Engineer: The target is an HMA domain-containing protein: MKKVMKIEGMSCGHCQARVEKALSEINGVTAKVNLGKKEAVIEYSSDIKDDVFVNAVTEAGYEVVSIAEKKGLFGR

The starting nanobody, numbered sequentially along its chain, is: ELQLVESGGGLVQAGGSLTVSCAASGSISSINSIGWSRQAPGKERELVAEIDDDGDIRYADTVKGRFTISRDNAKNTLYLQMNSLKPEDTAMYYCAALVLNLETGLYAIYWGQGTQVTVSG

Modelled complex:
Amino acid sequence: MKKVMKIEGMSCGHCQARVEKALSEINGVTAKVNLGKKEAVIEYSSDIKDDVFVNAVTEAGYEVVSIAEKKGLFGR
Amino acid sequence: ELQLVESGGGLVQAGGSLTVSCAASGSISSINSIGWSRQAPGKERELVAEIDDDGDIRYADTVKGRFTISRDNAKNTLYLQMNSLKPEDTAMYYCAALVLNLETGLYAIYWGQGTQVTVSG
């Protein structure tokens, strides 16, 4: 299961590492940040509410603009 | 705006091969996933193959092992290599792109005009 999060306030590789660490501390979650797109792709294996992801990033000091399910054409 | 233009369709004998292409232009950086769908006369449109922005590839079971999707990012072009073609593969082949608007959280699907593939024999 994957989510895409749009994040403002990330300007450097240190910011990337902070966001990735904050999200990966959630059990069963990994994340990759693309600084150029201002996005994090969040991969998770259990039913986790979006608020958990959003709160982790906002508590790390960054603004969450949106979060959405990462979908493909096959709908999964 | 995102534009998708297919090409390379044609008539081919059963057992033969054909490659169709899809050139993407405009707002291509917003594409979350891109792929191929097909529609035979009197049938519903069915998804054939997909490659997402992470490079993950999926195929419909009906074409797995015979069709290969690939992408040339330098040319912004998507390909579908079709081998071991059967009369049942006869259809209009459409390029499709799934775009996520991160400000609204809504997905939109963009379609090309299609290219006809006809398998005789």
């Amino acid at each position: 299961m994957k989510k895409v999060m749009k994040i403002e306030g990330m300007s450097c590789g240190h910011c990337q590492a902070r966001v990735e660490k904050a999200l990966s501390e959630i059990n069963g979650v990994t994340a990759k940040v693309n600084l150029g797109k201002k996005e994090a792709v969040i991969e998770y294996s259990s039913d986790i509410k979006d608020d958990v992801f959003v709160n982790a990033v906002t508590e790390a000091g960054y603004e969450v603009v949106s979060i959405a399910e990462k979908k493909g054409l096959f709908g999964r | 705006e995102l534009q998708l233009v297919e090409s390379g369709g044609g008539l081919v004998q059963a057992g033969g091969s054909l490659t169709v292409s899809c050139a993407a232009s405009g707002s291509i950086s917003s594409i979350n996933s891109i792929g191929w769908s097909r529609q035979a006369p009197g049938k519903e449109r069915e998804l054939v193959a997909e490659i997402d922005d992470d490079g993950d590839i999926r195929y419909a079971d009906t074409v797995k092992g015979r069709f290969t999707i690939s992408r040339d990012n330098a040319k912004n072009t998507l390909y579908l290599q079709m081998n071991s073609l059967k009369p049942e593969d006869t259809a209009m082949y459409y390029c499709a792109a799934l775009v996520l608007n991160l400000e609204t959280g809504l997905y939109a699907i963009y379609w090309g005009q299609g290219t006809q593939v006809t398998v005789s024999g």

Analyst: All structures and binding effects here are computed predictions, not measurements.

Engineer: Do I28L, S29D, N32T and I34M together weaken the interaction with the target?

Analyst: No, the predicted interaction is essentially unaffected, so the start remains the working design. In CDR1, T32 loses asparagine's hydrogen bonds to target K70 and the K71 backbone. Target K37 gains a backbone hydrogen bond with binder D29 but loses its salt bridge to binder D53. Gains and losses may offset each other.

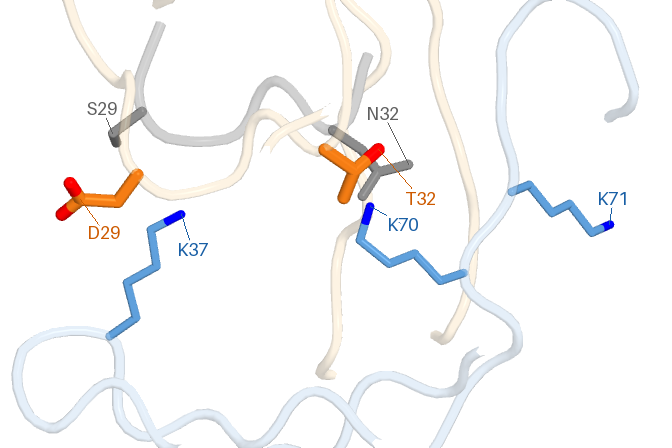
N32T and S29D near target K37, K70 and K71, with old side chains gray, new ones orange and target residues blue. Here and below, any dashes link polar atoms that lie close in one sampled model; only those that persist from model to model count as bonds in the text.

Engineer: R58N: keep or toss, binding-wise?

Analyst: Either. Predicted binding is unaffected, and R58 stays for now. Both side chains rest against target F74, so that CDR2 contact apparently needs no positive charge.

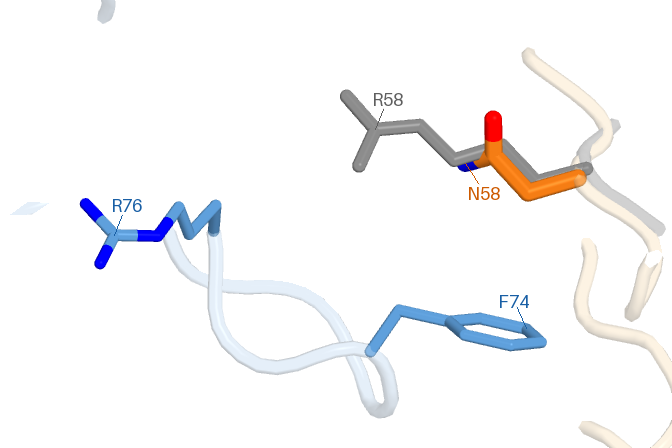
R58N beside target F74 and R76.

Engineer: Suppose I57T, R58N and L102I were present. Would this be a poorer binder?

Analyst: No, it is predicted to be about as good, and the working design stands. In CDR3, I102 keeps leucine's contact with target K6 and backbone hydrogen bond to S66, but leaves V4 and E39. Binder position 57 makes no steady contact either way.

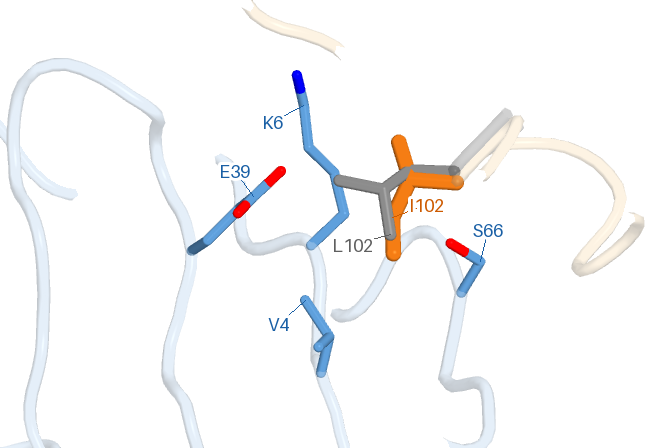
L102I with target V4, K6, E39 and S66.

Engineer: True or false: E50K would cost some binding.

Analyst: True, predicted binding is lost, so E50 stays. The glutamate lies along target G72, L73 and F74 and hydrogen-bonds to the L73 backbone. Lysine cannot accept such a bond and may be repelled by this basic tail of the target, though the mutant cannot be placed reliably.

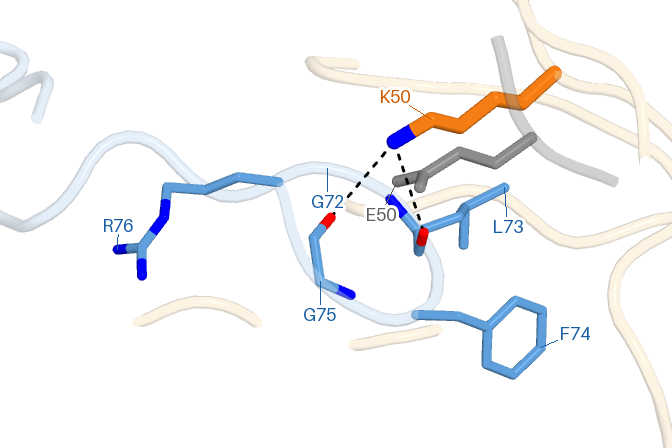
E50K against target G72 through R76.

Engineer: Do I34R, R58N and E103L weaken the interaction?

Analyst: No, the modelled interaction is much the same, and none is adopted. Binder R34 and L103 only graze the target, like their predecessors. Binder N32 loses its hydrogen bonds to target K70 and K71, while binder I109 settles against target L73.

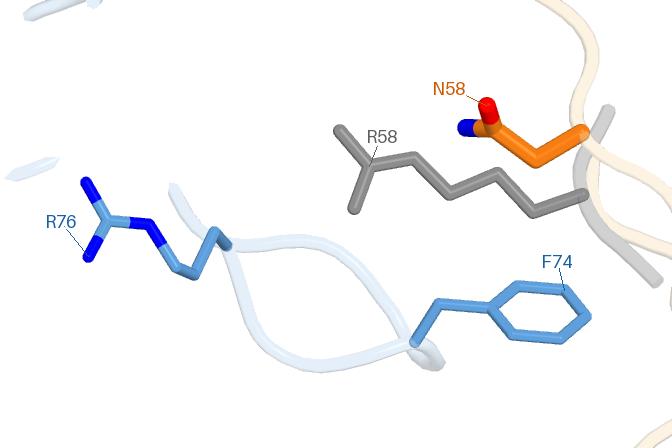
R58N next to target F74 and R76.

Engineer: D52L, A97S and G105T: keep or toss?

Analyst: Keep; predicted binding improves, making this the working design. Binder L52 lies against target G72, where aspartate only brushed K70. Binder T105 gives target A68 a side chain to rest on, which glycine lacked, and S97 skims target L73. Better packing plausibly outweighs losing the salt bridge to target K37 and having binder R58 near the similarly charged target R76.

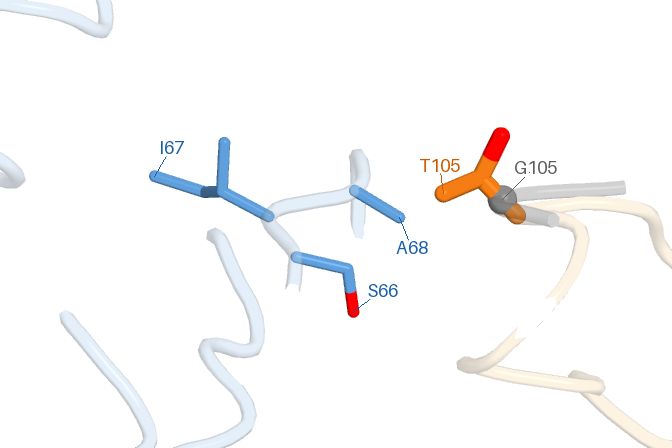
G105T alongside target S66, I67 and A68.

Engineer: Suppose I34M, L102I, T105G and I109V were present. Would it bind more poorly?

Analyst: Yes, a poorer binder is predicted, so they are dropped. Binder G105 gives up most of the contact with target A68. New contacts from binder V109 to target L73 and binder L100 to target V4 apparently fail to compensate.

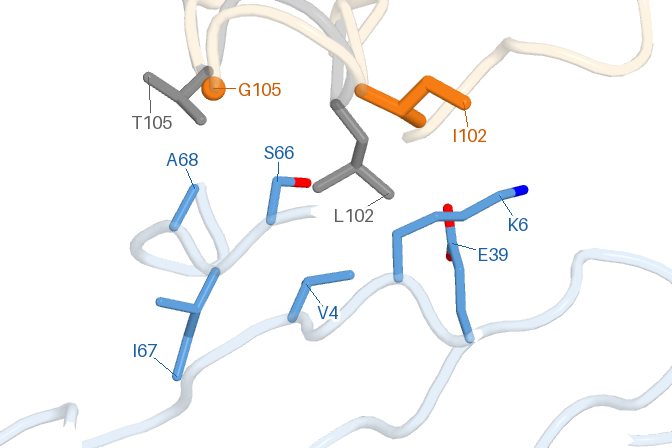
L102I and T105G with target V4, K6, E39 and S66 through A68.

Engineer: True or false: N32D, L52N, A96I and L100F would cost binding.

Analyst: True, the predicted loss is large, and they are discarded. In the working design, N32 hydrogen-bonds to target K70 and K71, while binder L52, A96 and L100 meet target G72, L73 and A68, respectively. Bulkier residues at 96 and 100 might crowd the interface, but there is no dependable structure to show it.

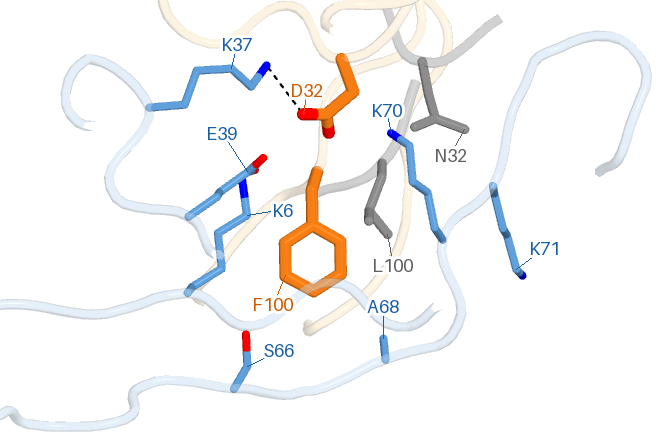
N32D and L100F amid target K6, K37, E39, S66, A68, K70 and K71.

Engineer: Do D53M, L102F and Y107D weaken the interaction?

Analyst: Yes, the predicted interaction weakens severely, so none is kept. Methionine cannot form binder D53's salt bridge to target K70, and aspartate lacks binder Y107's reach to the target E69 and K71 backbones. Binder F102 may also be too bulky beside target V4 and K6. The mutant's placement is uncertain, so these are inferences.

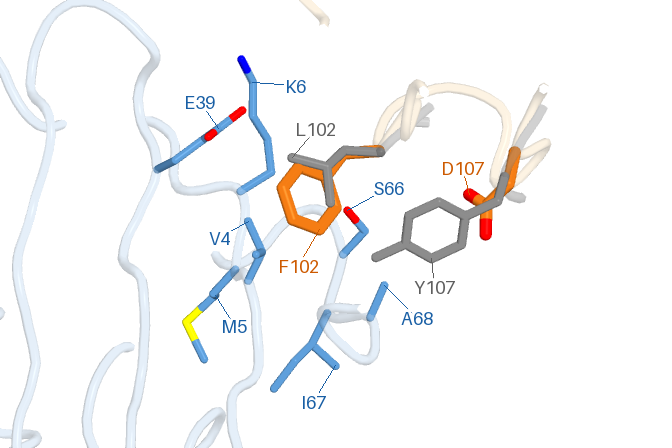
L102F and Y107D overlaid on the earlier design's pose, near target V4, K6, E39 and S66 through A68.

Engineer: N32T, I34R and L102I: keep or toss?

Analyst: Keep; computed binding improves, and all three join the working design. Binder I102 holds target V4, K6 and S66 but leaves E39, and binder L100 now reaches V4 too. Binder T32 loses the asparagine's hydrogen bonds, and R34 only skirts target L73. Each mutation appeared earlier in a neutral mutant, so context may matter; the contacts do not clearly explain the gain.

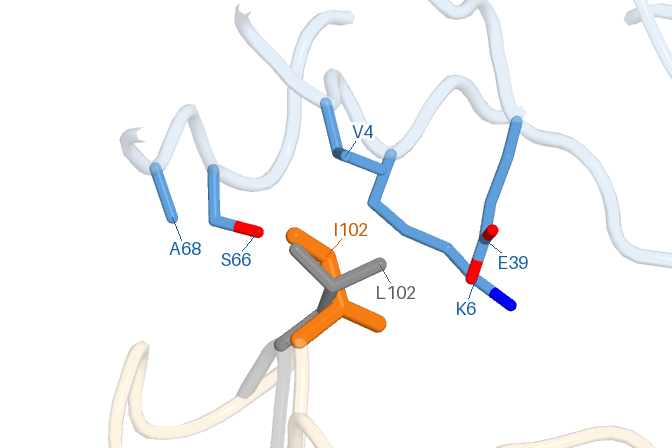
L102I among target V4, K6, E39, S66 and A68.

Engineer: Suppose T32I, G35K, L52M and L100Y were present. Would this become a poorer binder?

Analyst: Yes, a far poorer one in the prediction, so they are set aside. No trustworthy bound arrangement emerges. Binder G35 sits at the edge of target L73, where a long, charged lysine may not fit, and tyrosine could upset binder L100's fit against target V4 and A68.

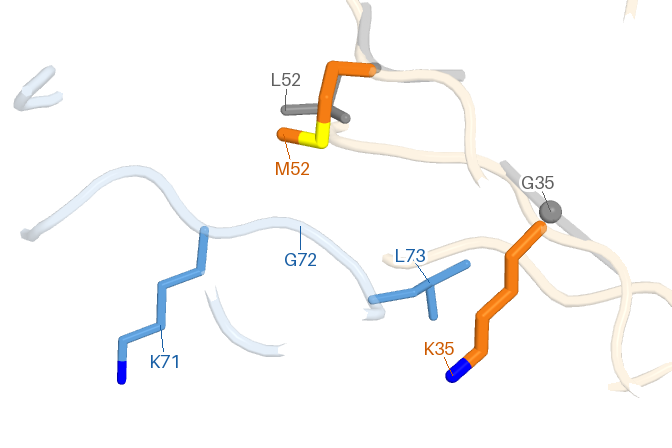
L52M and G35K overlaid on the earlier design's pose, near target K71, G72 and L73.

Engineer: True or false: T105G alone would cost binding.

Analyst: True, much of the predicted binding is lost, so T105 stays. Glycine leaves target A68 almost untouched, and a regained salt bridge from binder D53 to target K37 does not rescue it. This isolates threonine's value, probably from covering A68 and perhaps from stiffening CDR3.

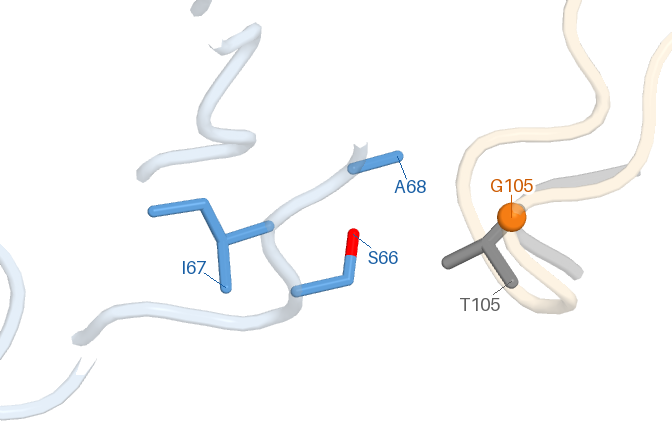
T105G beside target S66, I67 and A68.

Engineer: Does E103L weaken the interaction?

Analyst: No, the predicted interaction is essentially unchanged, and the working design stands. Charged or hydrophobic, binder residue 103 only brushes target V65 and S66.

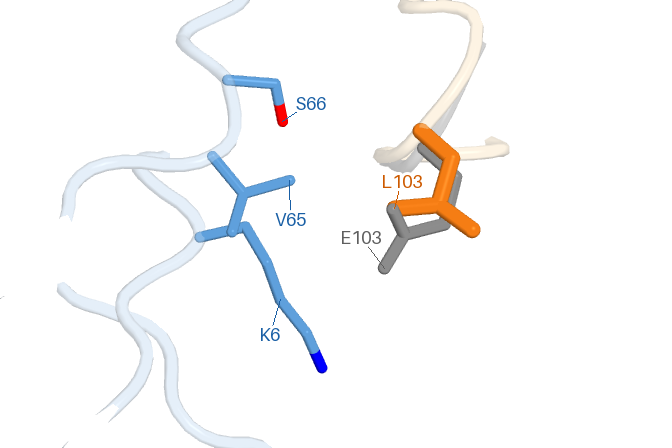
E103L near target K6, V65 and S66.

Engineer: I102L, T105S and Y107F: keep or toss?

Analyst: Toss; predicted binding worsens sharply, with no reliable complex. Binder F107 lacks the hydroxyl that probably bonds to the target E69 and K71 backbones, and S105 has less surface to offer target A68. Leucine at binder position 102 was tolerated earlier, making the other two likelier causes, though neither is isolated.

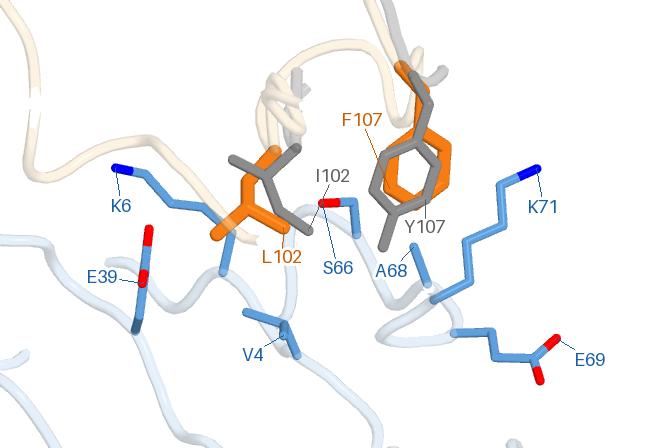
I102L and Y107F with target V4, K6, E39, S66, A68, E69 and K71.

Engineer: Suppose I28L, R58N, E103L and A108T were present. Would binding be poorer?

Analyst: No, it is predicted to be better, and this becomes the working design. Binder N58 still meets target F74 and removes a positive charge near R76, though arginine's contacts with R76 go too. Binder T32 gains a hydrogen bond to the target K71 backbone, and binder S33 nestles against target G72. L28 and T108 make no steady contact and L103 stays peripheral, so no single mutation earns the credit.

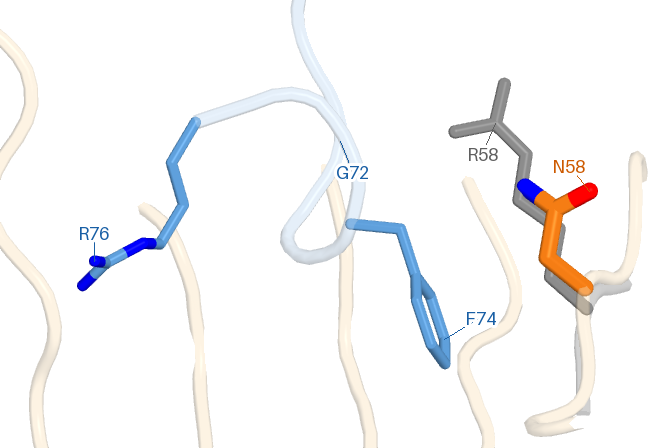
R58N with target G72, F74 and R76.

Engineer: True or false: V99R would cost binding.

Analyst: False; it gains predicted binding and is carried forward. Neither residue at this CDR3 position steadily touches the target, and binder S29 loses a backbone hydrogen bond to target K37. The contacts do not explain the improvement.

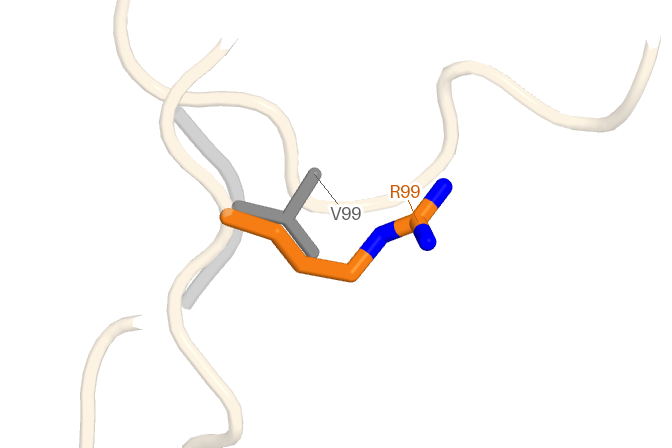
V99R, with no target residue close enough to draw.

Engineer: Do E50N, D53E and N58K weaken the interaction?

Analyst: Yes, the modelled interaction weakens greatly, and they are dropped. Binder N50 keeps the hydrogen bonds to the target L73 and F74 backbones but leaves G72, while binder E53 retains the salt bridge to target K70. Binder K58 loses the packing and hydrogen bond that N58 now makes with target R76, and binder S33 slips off target L73. A more positive CDR2 may suit the basic tail poorly.

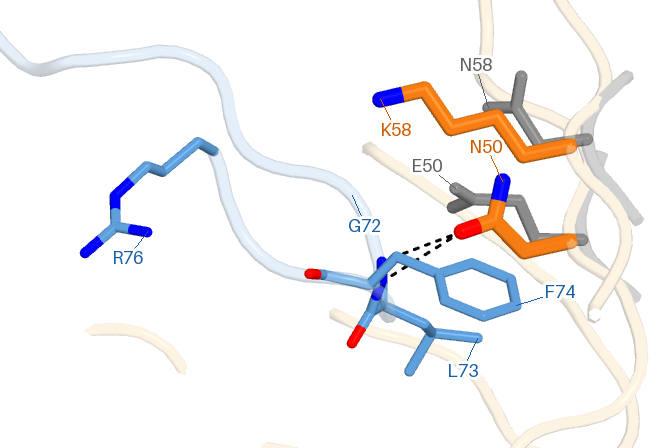
E50N and N58K facing target G72, L73, F74 and R76.

Engineer: N58H, L98V, L103D and Y107H: keep or toss?

Analyst: Toss; predicted binding worsens. Binder H58 loses the hydrogen bond to target R76, and the shorter V98 touches target L73 but no longer G72. Binder H107 preserves tyrosine's contacts and D103 adds a salt bridge to target K6, apparently without making up the difference.

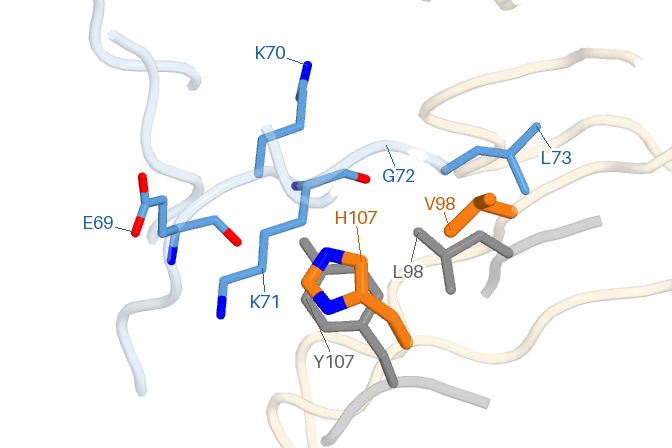
Y107H and L98V along target E69 through L73.

Engineer: Which design is best overall?

Analyst: The one carrying I28L, N32T, I34R, D52L, R58N, A97S, V99R, L102I, E103L, G105T and A108T. It is predicted to bind far better than the start, in a confidently modelled complex: ELQLVESGGGLVQAGGSLTVSCAASGSLSSITSRGWSRQAPGKERELVAEILDDGDINYADTVKGRFTISRDNAKNTLYLQMNSLKPEDTAMYYCASLRLNILTTLYTIYWGQGTQVTVSG

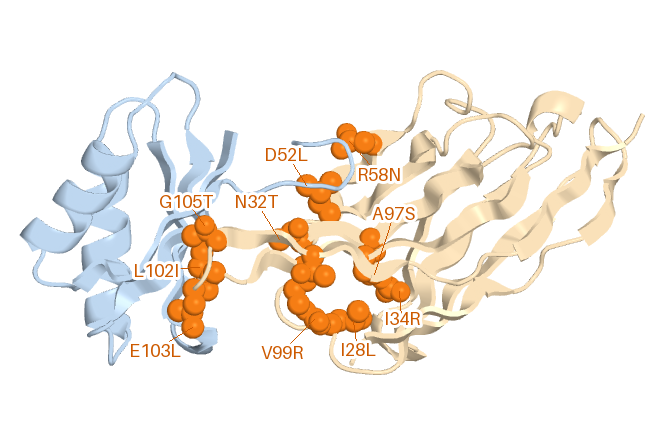
The final complex, with the target pale blue, the binder pale orange and side chains that differ from the start as orange spheres.

Engineer: What does this target want from a binder?

Analyst: The predictions favor cradling the target's tail, G72 through F74, with hydrophobic binder L47, A96 and L98, while E50 hydrogen-bonds to its backbone. Binder T32 and Y107 bond to the target backbone just before it. Acidic binder D53 and D54 pair with target K70 and K2, and neutral, polar N58 suits target R76.

On the target's strands, they favor aliphatic binder L100 and I102 over V4, K6 and A68, and especially threonine at binder position 105 against A68. Binder R99 helps for unclear reasons, while position 103 accepts glutamate or leucine.

They argue directly against lysine at binder position 50 and glycine at 105. From combined mutations, and so less certainly, they also disfavor extra bulk at 35, 96 and 100, added positive charge facing the tail, and a residue at 107 that cannot reach and hydrogen-bond to the target backbone.